# Editing a minibinder against clostridial RNA polymerase subunit omega

The target was DNA-directed RNA polymerase subunit omega from Clostridia.

Target sequence: MLNPPINELIDIAGSRYALVILTSRRARQIIDGAELKIEYTQSKKPMSIATQELYEHKLEIIDFDKEE

Starting binder: GPSAKEEEKYKAQLDKIYNDGIAKKGDLKNAADKILFLAFYIVLKFPKLSKKLLKTVVKILKKLAKKLTKPKYKKIRKYVLEVIDVWKDIIKND

Folding the sequences together gives this model.
């Protein structure tokens, strides 16, 4: 994802806080060699790939206010 | 990646957010939120990562984590530390 709509990403994640944490956690998995949840990407950067996966609704949304 | 002037601008913004949160504003949760979001924005905006700028972000997040000592900051501190850990790996993978 090369030019993501930030406000839509925040809405999908539930907050700015959730957006950063969810994409960071997924980026770690991608760095560690996890299979991608999207078929096509223009970017090799883990944070960009994770953000595209979130935008395409491929990631589970976690309510970080309720997480222990 | 970002120009030298853009790097200076973002570093100044990060420093200001941190300093305001520590000294004058007293709201470390708000500072953490702003720093995390600005860091995320920087990583997505530039096709090639600036290792210098990423190291600056990690350094500021580490300083912030050291200030998040009260029990009410336990969860925020956990997440700040988690982001630090991931971003160090991003720097290494680059």
């Amino acid at each position: 994802m090369l030019n993501p709509p930030i406000n839509e990403l925040i809405d999908i994640a539930g907050s700015r806080y959730a957006l950063v944490i969810l994409t960071s956690r997924r980026a770690r998995q991608i760095i560690d060699g996890a299979e991608l949840k999207i078929e096509y990407t223009q970017s090799k950067k883990p944070m960009s790939i994770a953000t595209q996966e979130l935008y395409e609704h491929k990631l589970e949304i976690i309510d970080f206010d309720k997480e222990e | 990646g970002p120009s030298a002037k853009e790097e200076e601008k973002y570093k100044a913004q990060l420093d200001k957010i941190y300093n305001d949160g520590i000294a004058k504003k007293g709201d470390l949760k708000n500072a953490a939120d702003k720093i995390l979001f600005l860091a995320f924005y920087i990583v997505l905006k530039f096709p090639k990562l600036s290792k210098k700028l990423l190291k600056t972000v990690v350094k500021i997040l580490k300083k912030l984590a050291k200030k998040l000592t009260k029990p009410k900051y336990k969860k925020i501190r956990k997440y700040v530390l988690e982001v630090i850990d991931v971003w160090k790996d991003i720097i290494k993978n680059d």

All structures and binding outcomes here were predicted by computation, not measured in an assay.

## Candidate 1: L36R+F37Y+F46W+L49F

Under L36R+F37Y+F46W+L49F, predicted affinity moved far downward. On binder helix 2, L36 had rested against target Y17 and V20, which arginine only grazed, suggesting that a charge suited this nonpolar patch poorly. Binder Y37 kept target I6 and R16 but lost I10, and loop positions 46 and 49 let go of target K45. No single edit could be blamed. The starting design remained the incumbent, the best design so far.

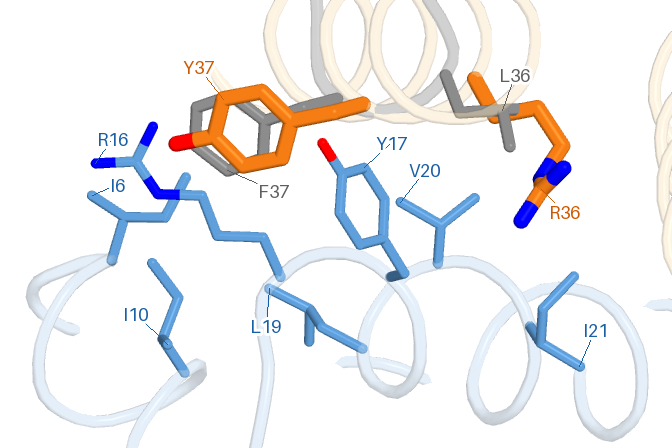
F37Y and L36R beside target I6, I10, R16, Y17, L19, V20 and I21, with old side chains gray, new ones orange and target residues blue. The close-ups each come from a single predicted structure, whose polar contacts are dashed; only those that persist from model to model count as bonds in the text.

## Candidate 2: F40L+E82Y

Compared with the incumbent, F40L+E82Y produced far looser predicted binding. Binder F40 had covered target L19, V20, T23 and M47, while E82, on binder helix 4, had formed a salt bridge with target R25. The candidate could not be placed reliably on the target, so its contacts were unknown. Shrinking a hydrophobic anchor, removing a charge pair, or both could have been responsible.

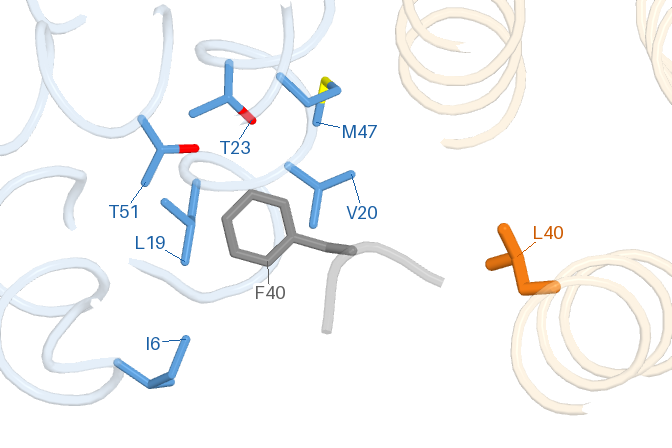
F40L, overlaid on the incumbent's pose, with target I6, L19, V20, T23, M47 and T51.

## Candidate 3: Y79H+I90M

Once Y79H+I90M was made, the modelled interaction was strengthened. On binder helix 4, H79 kept the tyrosine's packing against target Y17, I21 and F64 and its hydrogen bond to E67, and added a hydrogen bond to Y17. A compact polar ring plausibly suited this mixed surface. Binder M90 met target M47, as isoleucine had, and its share of the gain was not isolated. Although binder K78 lost target E68 and binder V86 lost target S24, this candidate became the incumbent.

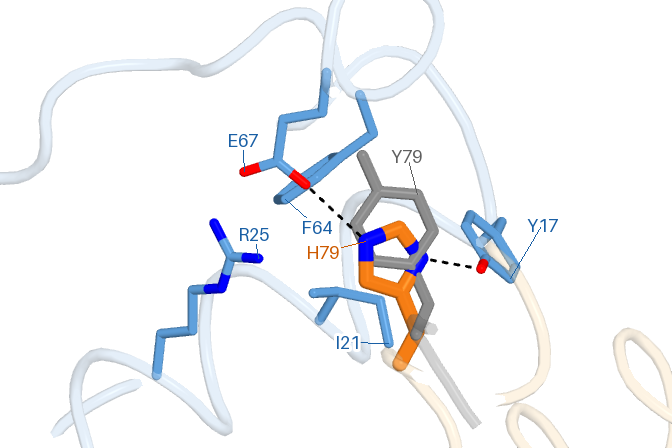
Y79H among target Y17, I21, R25, F64 and E67.

## Candidate 4: F37M+F40Y+L44I+K78M

F37M+F40Y+L44I+K78M was about neutral for predicted binding. Binder Y40 retained the phenylalanine's contacts, reached target I6 and hydrogen-bonded to T51, suggesting room for either aromatic ring. Binder M37 and I44 maintained nonpolar packing, and K78M removed a positive charge near target R25. These apparent benefits brought no net gain, and the edits were not kept.

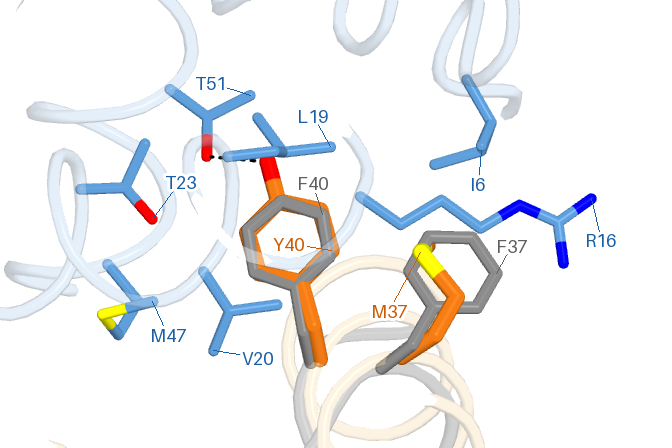
F40Y and F37M with target I6, R16, L19, V20, T23, M47 and T51.

## Candidate 5: L36F+L49R

Under L36F+L49R, computed affinity hardly moved. Binder F36 kept target Y17 and V20 and extended to I21, so the patch apparently accepted a larger hydrophobic group. Binder position 49 had no lasting contact in either the incumbent or the candidate, which probably let it tolerate a charge. The incumbent stayed.

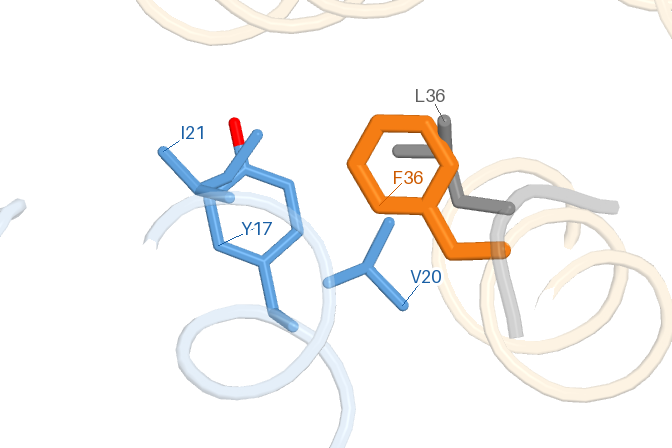
L36F beside target Y17, V20 and I21.

## Candidate 6: K29R+N30T+K67A+D89L

Relative to the incumbent, K29R+N30T+K67A+D89L produced tighter predicted binding. On binder helix 4, D89 had formed a salt bridge with target R28; leucine instead lay against R28 and I31. Arginine has a hydrocarbon stem, which can form a nonpolar surface with a neighboring isoleucine.

Binder R29 only brushed target Y17, and binder T30 and A67 made no persistent contact. Elsewhere, binder I76 and V86 regained packing with target Y17 and S24, respectively. D89L offered the most visible explanation but was never tested alone. All four edits were carried forward.

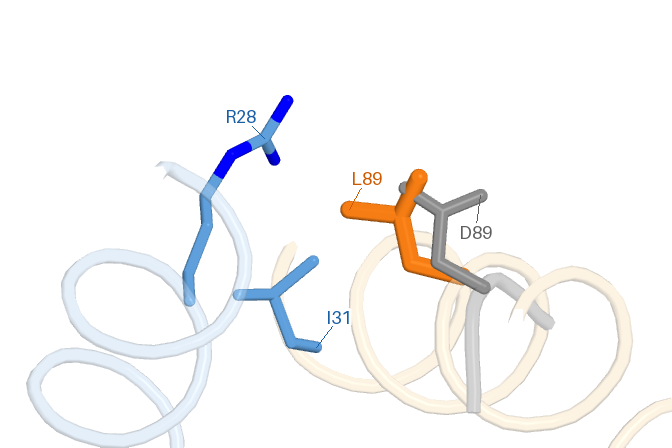
D89L beside target R28 and I31.

## Candidate 7: R29F+L36Y+P47E+I76M

Once R29F+L36Y+P47E+I76M was made, the modelled interaction was severely undermined. Binder Y36 and M76 kept their predecessors' partners, and binder F29 gave up only a glancing contact with target Y17. In the binder loop, E47 even gained packing with target L2 and S43 and a hydrogen bond to S43. The contacts did not explain the loss.

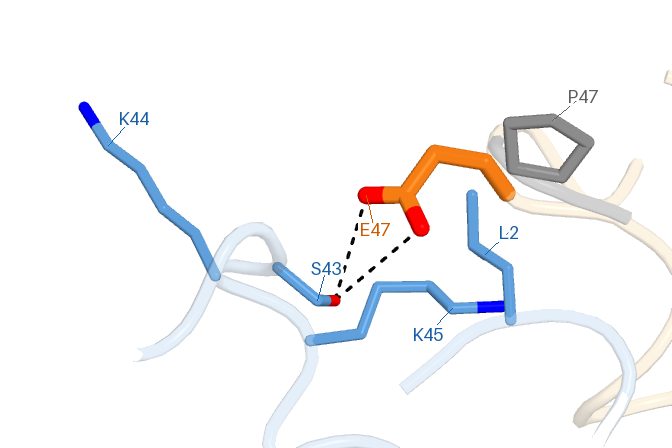
P47E near target L2, S43, K44 and K45.

## Candidate 8: D33Y+F46L+I76E+E82Q

D33Y+F46L+I76E+E82Q was strongly unfavorable for predicted binding. E82Q reduced the salt bridge with target R25 to a hydrogen bond, and I76E replaced nonpolar packing against target Y17 with a charge that scarcely reached it. Binder K75 and H79 also lost their hydrogen bonds to target E67. Binder Y33 gained packing against target Y17 and binder L46 kept the backbone bond to target K45, but the losses along helix 4 apparently dominated.

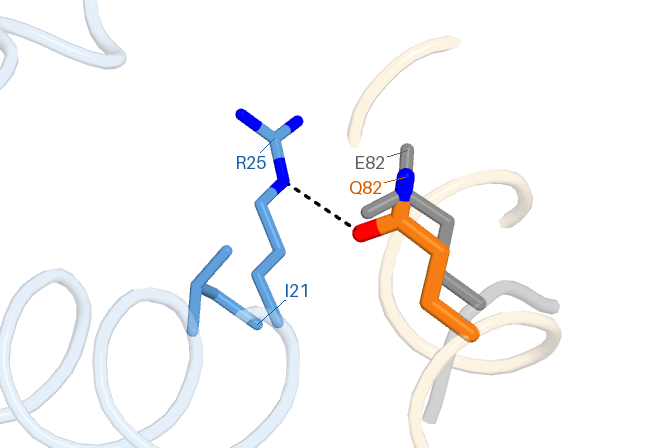
E82Q beside target I21 and R25.

## Candidate 9: I76K+V83I

Under I76K+V83I, predicted affinity moved downward. Binder K76 still lay against target Y17, and binder I83 settled against target I21, which valine had only skimmed. The contacts gave no clear cause, although partly burying a charge or crowding the interface could have carried a cost.

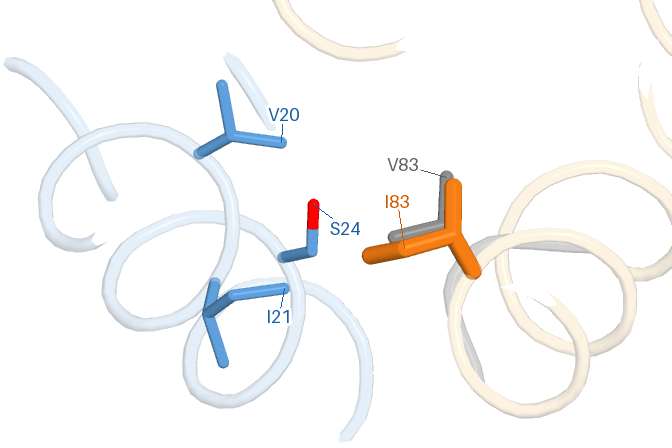
V83I facing target V20, I21 and S24.

## Candidate 10: V43A+K45Q+P47D+L64K

Compared with the incumbent, V43A+K45Q+P47D+L64K produced roughly equivalent predicted binding, in a shifted pose. V43A gave up a backbone hydrogen bond to target K45 and most of its contact with M47, while binder D47 leaned on target K45 and hydrogen-bonded to S48. Binder Q45 and K64 had no stable partners.

The binder's N-terminal region gained contacts with target L2 and N3, but binder F37 lost target I6 and binder F40 lost target L19 and V20. Gains and losses seemed to cancel, and the incumbent stayed.

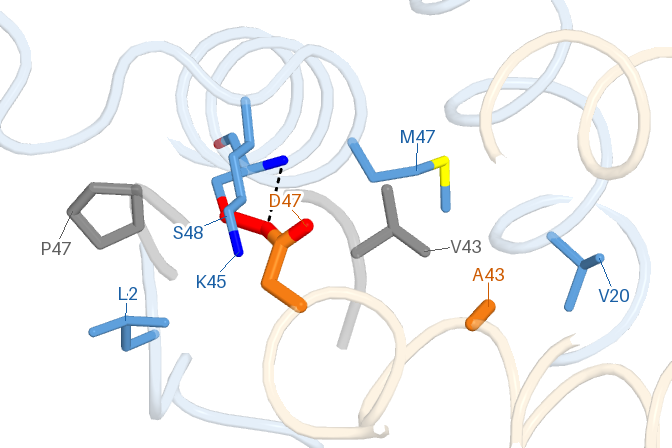
P47D and V43A, with the old binder overlaid on the new pose, near target L2, V20, K45, M47 and S48.

## Candidate 11: F40L+E82L

Once F40L+E82L was made, the predicted interaction was greatly undermined. As in candidate 2, the binder gave up both the ring covering target L19, V20, T23 and M47 and the acid paired with target R25, and no reliable pose emerged. Both candidates shared F40L, but both also removed binder E82, so the effects could not be separated.

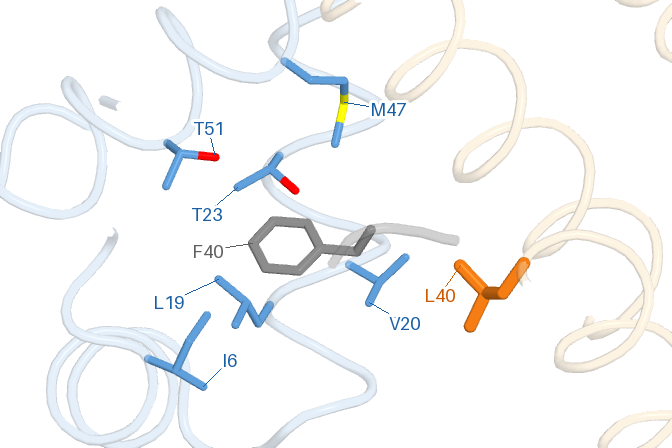
F40L, superimposed on the incumbent's pose, among target I6, L19, V20, T23, M47 and T51.

## Candidate 12: L36M+F37Y

L36M+F37Y was unfavorable for predicted binding. Binder M36 kept target Y17 and V20 and added I21, while binder Y37 met target I6 and R16 as phenylalanine had. These contacts left the decline unexplained. F37Y had also appeared in candidate 1, so a poorly accommodated hydroxyl was one possibility, though it was never tested alone.

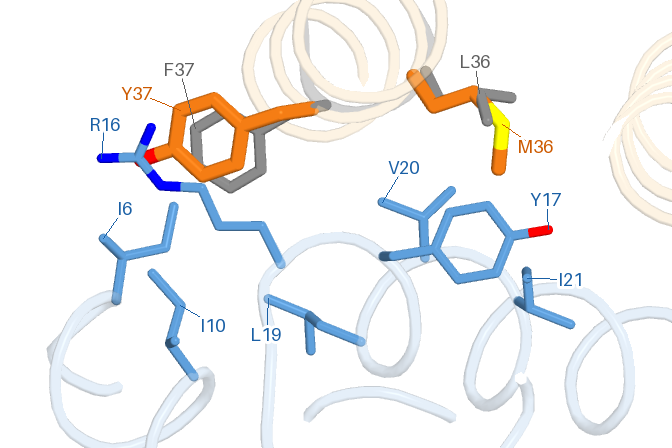
F37Y and L36M with target I6, I10, R16, Y17, L19, V20 and I21.

## Candidate 13: L44M+V83R

Under L44M+V83R, computed affinity moved sharply downward. Binder M44 kept target S48 and T51 but exchanged P4 and M47 for L2. Binder R83 pressed against target S24, placing a long, charged side chain where valine had sat near target V20 and I21. Binder W87 and M90 lost target M47, and binder L36 lost target Y17. Such scattered losses suggested that both binding helices were seated less well.

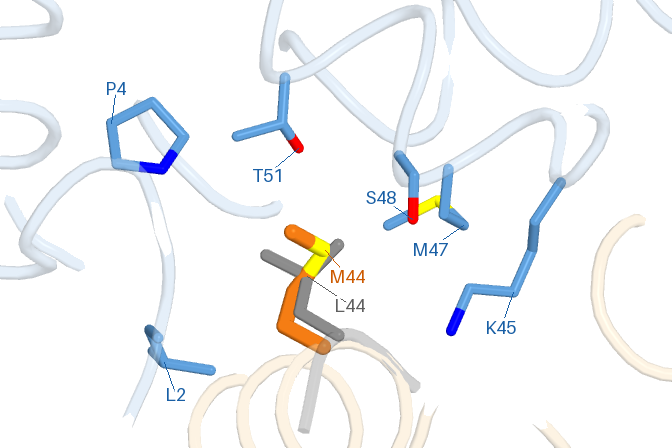
L44M among target L2, P4, K45, M47, S48 and T51.

## Candidate 14: E82K+M90L

Against the incumbent, E82K+M90L produced looser predicted binding. Reversing the charge at binder position 82 abolished the salt bridge with target R25, and binder H79 traded its hydrogen bonds to target Y17 and E67 for the F64 backbone. Binder L90 kept target M47 and added P46, making the charge reversal the likelier cause.

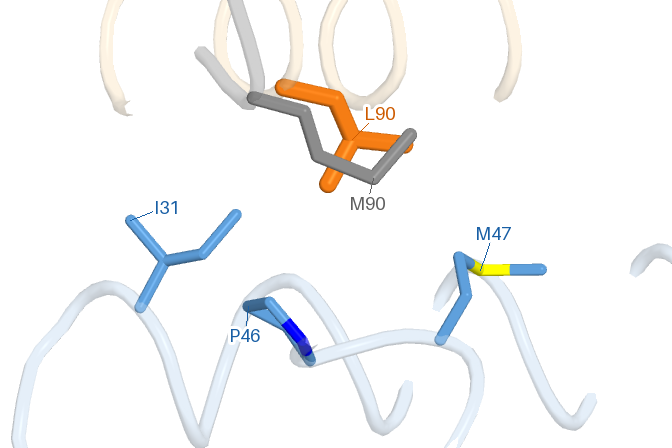
M90L beside target I31, P46 and M47.

## Candidate 15: F37E+I76M+H79W+N93K

Once F37E+I76M+H79W+N93K was made, the modelled interaction was badly undermined. Binder E37 gained a salt bridge with target R16 but placed a charge against the nonpolar I6. Binder W79 preserved histidine's packing without its hydrogen bonds to target Y17 and E67. Binder M76 still met target Y17, and binder K93 reached target I31. The new salt bridge may not have repaid the cost of burying an acid and losing hydrogen bonds.

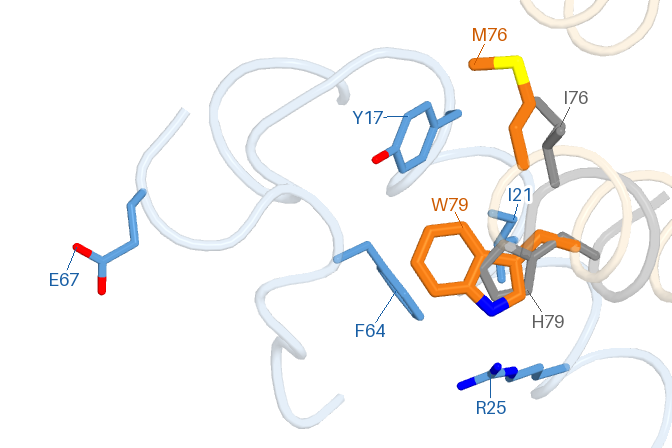
H79W and I76M with target Y17, I21, R25, F64 and E67.

## Candidate 16: L44H+F46Q

L44H+F46Q was essentially neutral for predicted binding. Binder H44 left target M47, S48 and T51, lying instead against N3, P4 and I6 and hydrogen-bonding to the P4 backbone. Binder positions 43 and 46 lost their backbone bonds to target K45, but binder P47 took up that role. This edge of the interface seemed able to substitute contacts. The edits were not kept.

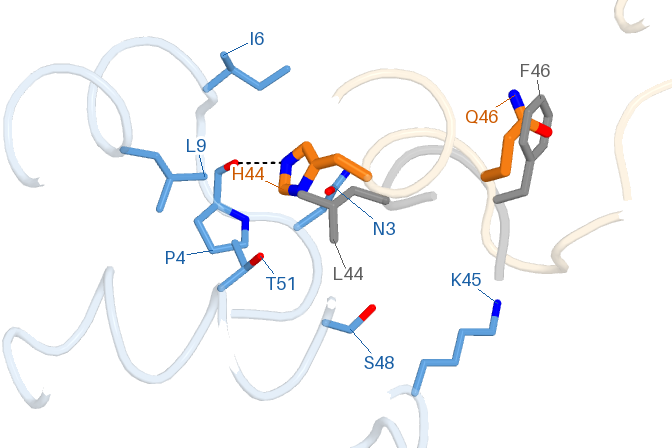
L44H and F46Q near target N3, P4, I6, L9, K45, S48 and T51.

## Candidate 17: K45Q+F46W+P47D+H79N

Under K45Q+F46W+P47D+H79N, predicted affinity moved downward. Binder N79 hydrogen-bonded to target Y17 and R25 but lost the packing against F64 and the bond to E67. Binder K75 also lost its bonds to the target backbone at D65 and E67. The other edits looked milder: Q45 grazed target P4, W46 kept the backbone bond to target K45, and D47 reached target L2. A poorer hold on the target's C-terminal segment was a plausible cause.

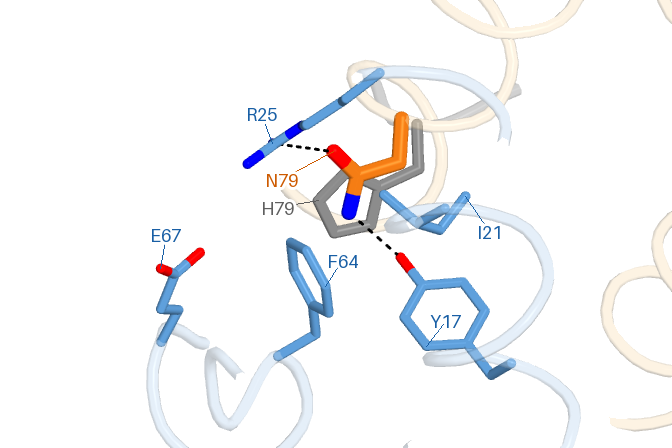
H79N among target Y17, I21, R25, F64 and E67.

## The best design

Candidate 6 was the best overall, with far better predicted binding than the start. It carried K29R+N30T+K67A+Y79H+D89L+I90M.

Final sequence: GPSAKEEEKYKAQLDKIYNDGIAKKGDLRTAADKILFLAFYIVLKFPKLSKKLLKTVVKILKKLAKALTKPKYKKIRKHVLEVIDVWKLMIKND

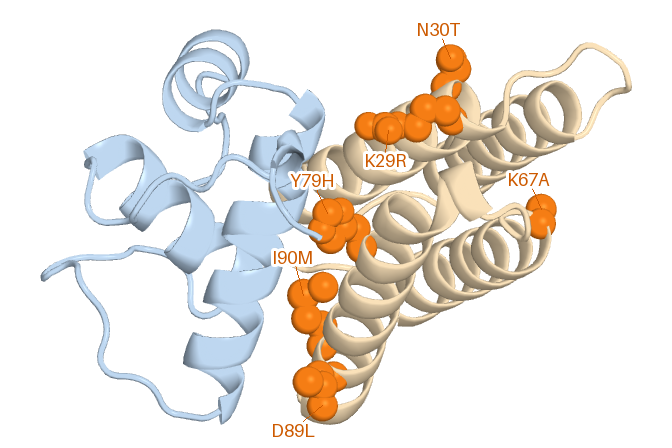
The whole final complex, with the target pale blue, the binder pale orange and side chains that differ from the start as orange spheres.

## What this target wanted from a binder

The predictions favored a hydrophobic face on binder helix 2: leucine or phenylalanine at 36 against target Y17 and V20, phenylalanine or methionine at 37 against target I6 and R16, and an aromatic ring at 40 over target L19, V20, T23 and M47. Binder V43, L44 and the following loop extended the interface but could change when other contacts compensated.

On binder helix 4, they favored I76 against target Y17, a histidine at 79 that could both pack and hydrogen-bond, and an acid at 82 opposite target R25. Binder K75 held the target's C-terminal backbone, and a small valine sufficed at 83. Farther along, nonpolar side chains were favored, with binder L89 against target R28 and I31, and binder W87 and M90 against target M47.

The predictions disfavored candidates that placed charges at binder positions 36, 37, 76 or 83, put tyrosine at 36 or 37, replaced I76 or H79, or removed the acid at 82, with or without shrinking F40. Because edits always came in groups, each preference remained an inference. Added contacts alone were a poor guide, and the favored designs kept the hydrophobic center and the salt bridge to target R25 intact while refining the packing around them.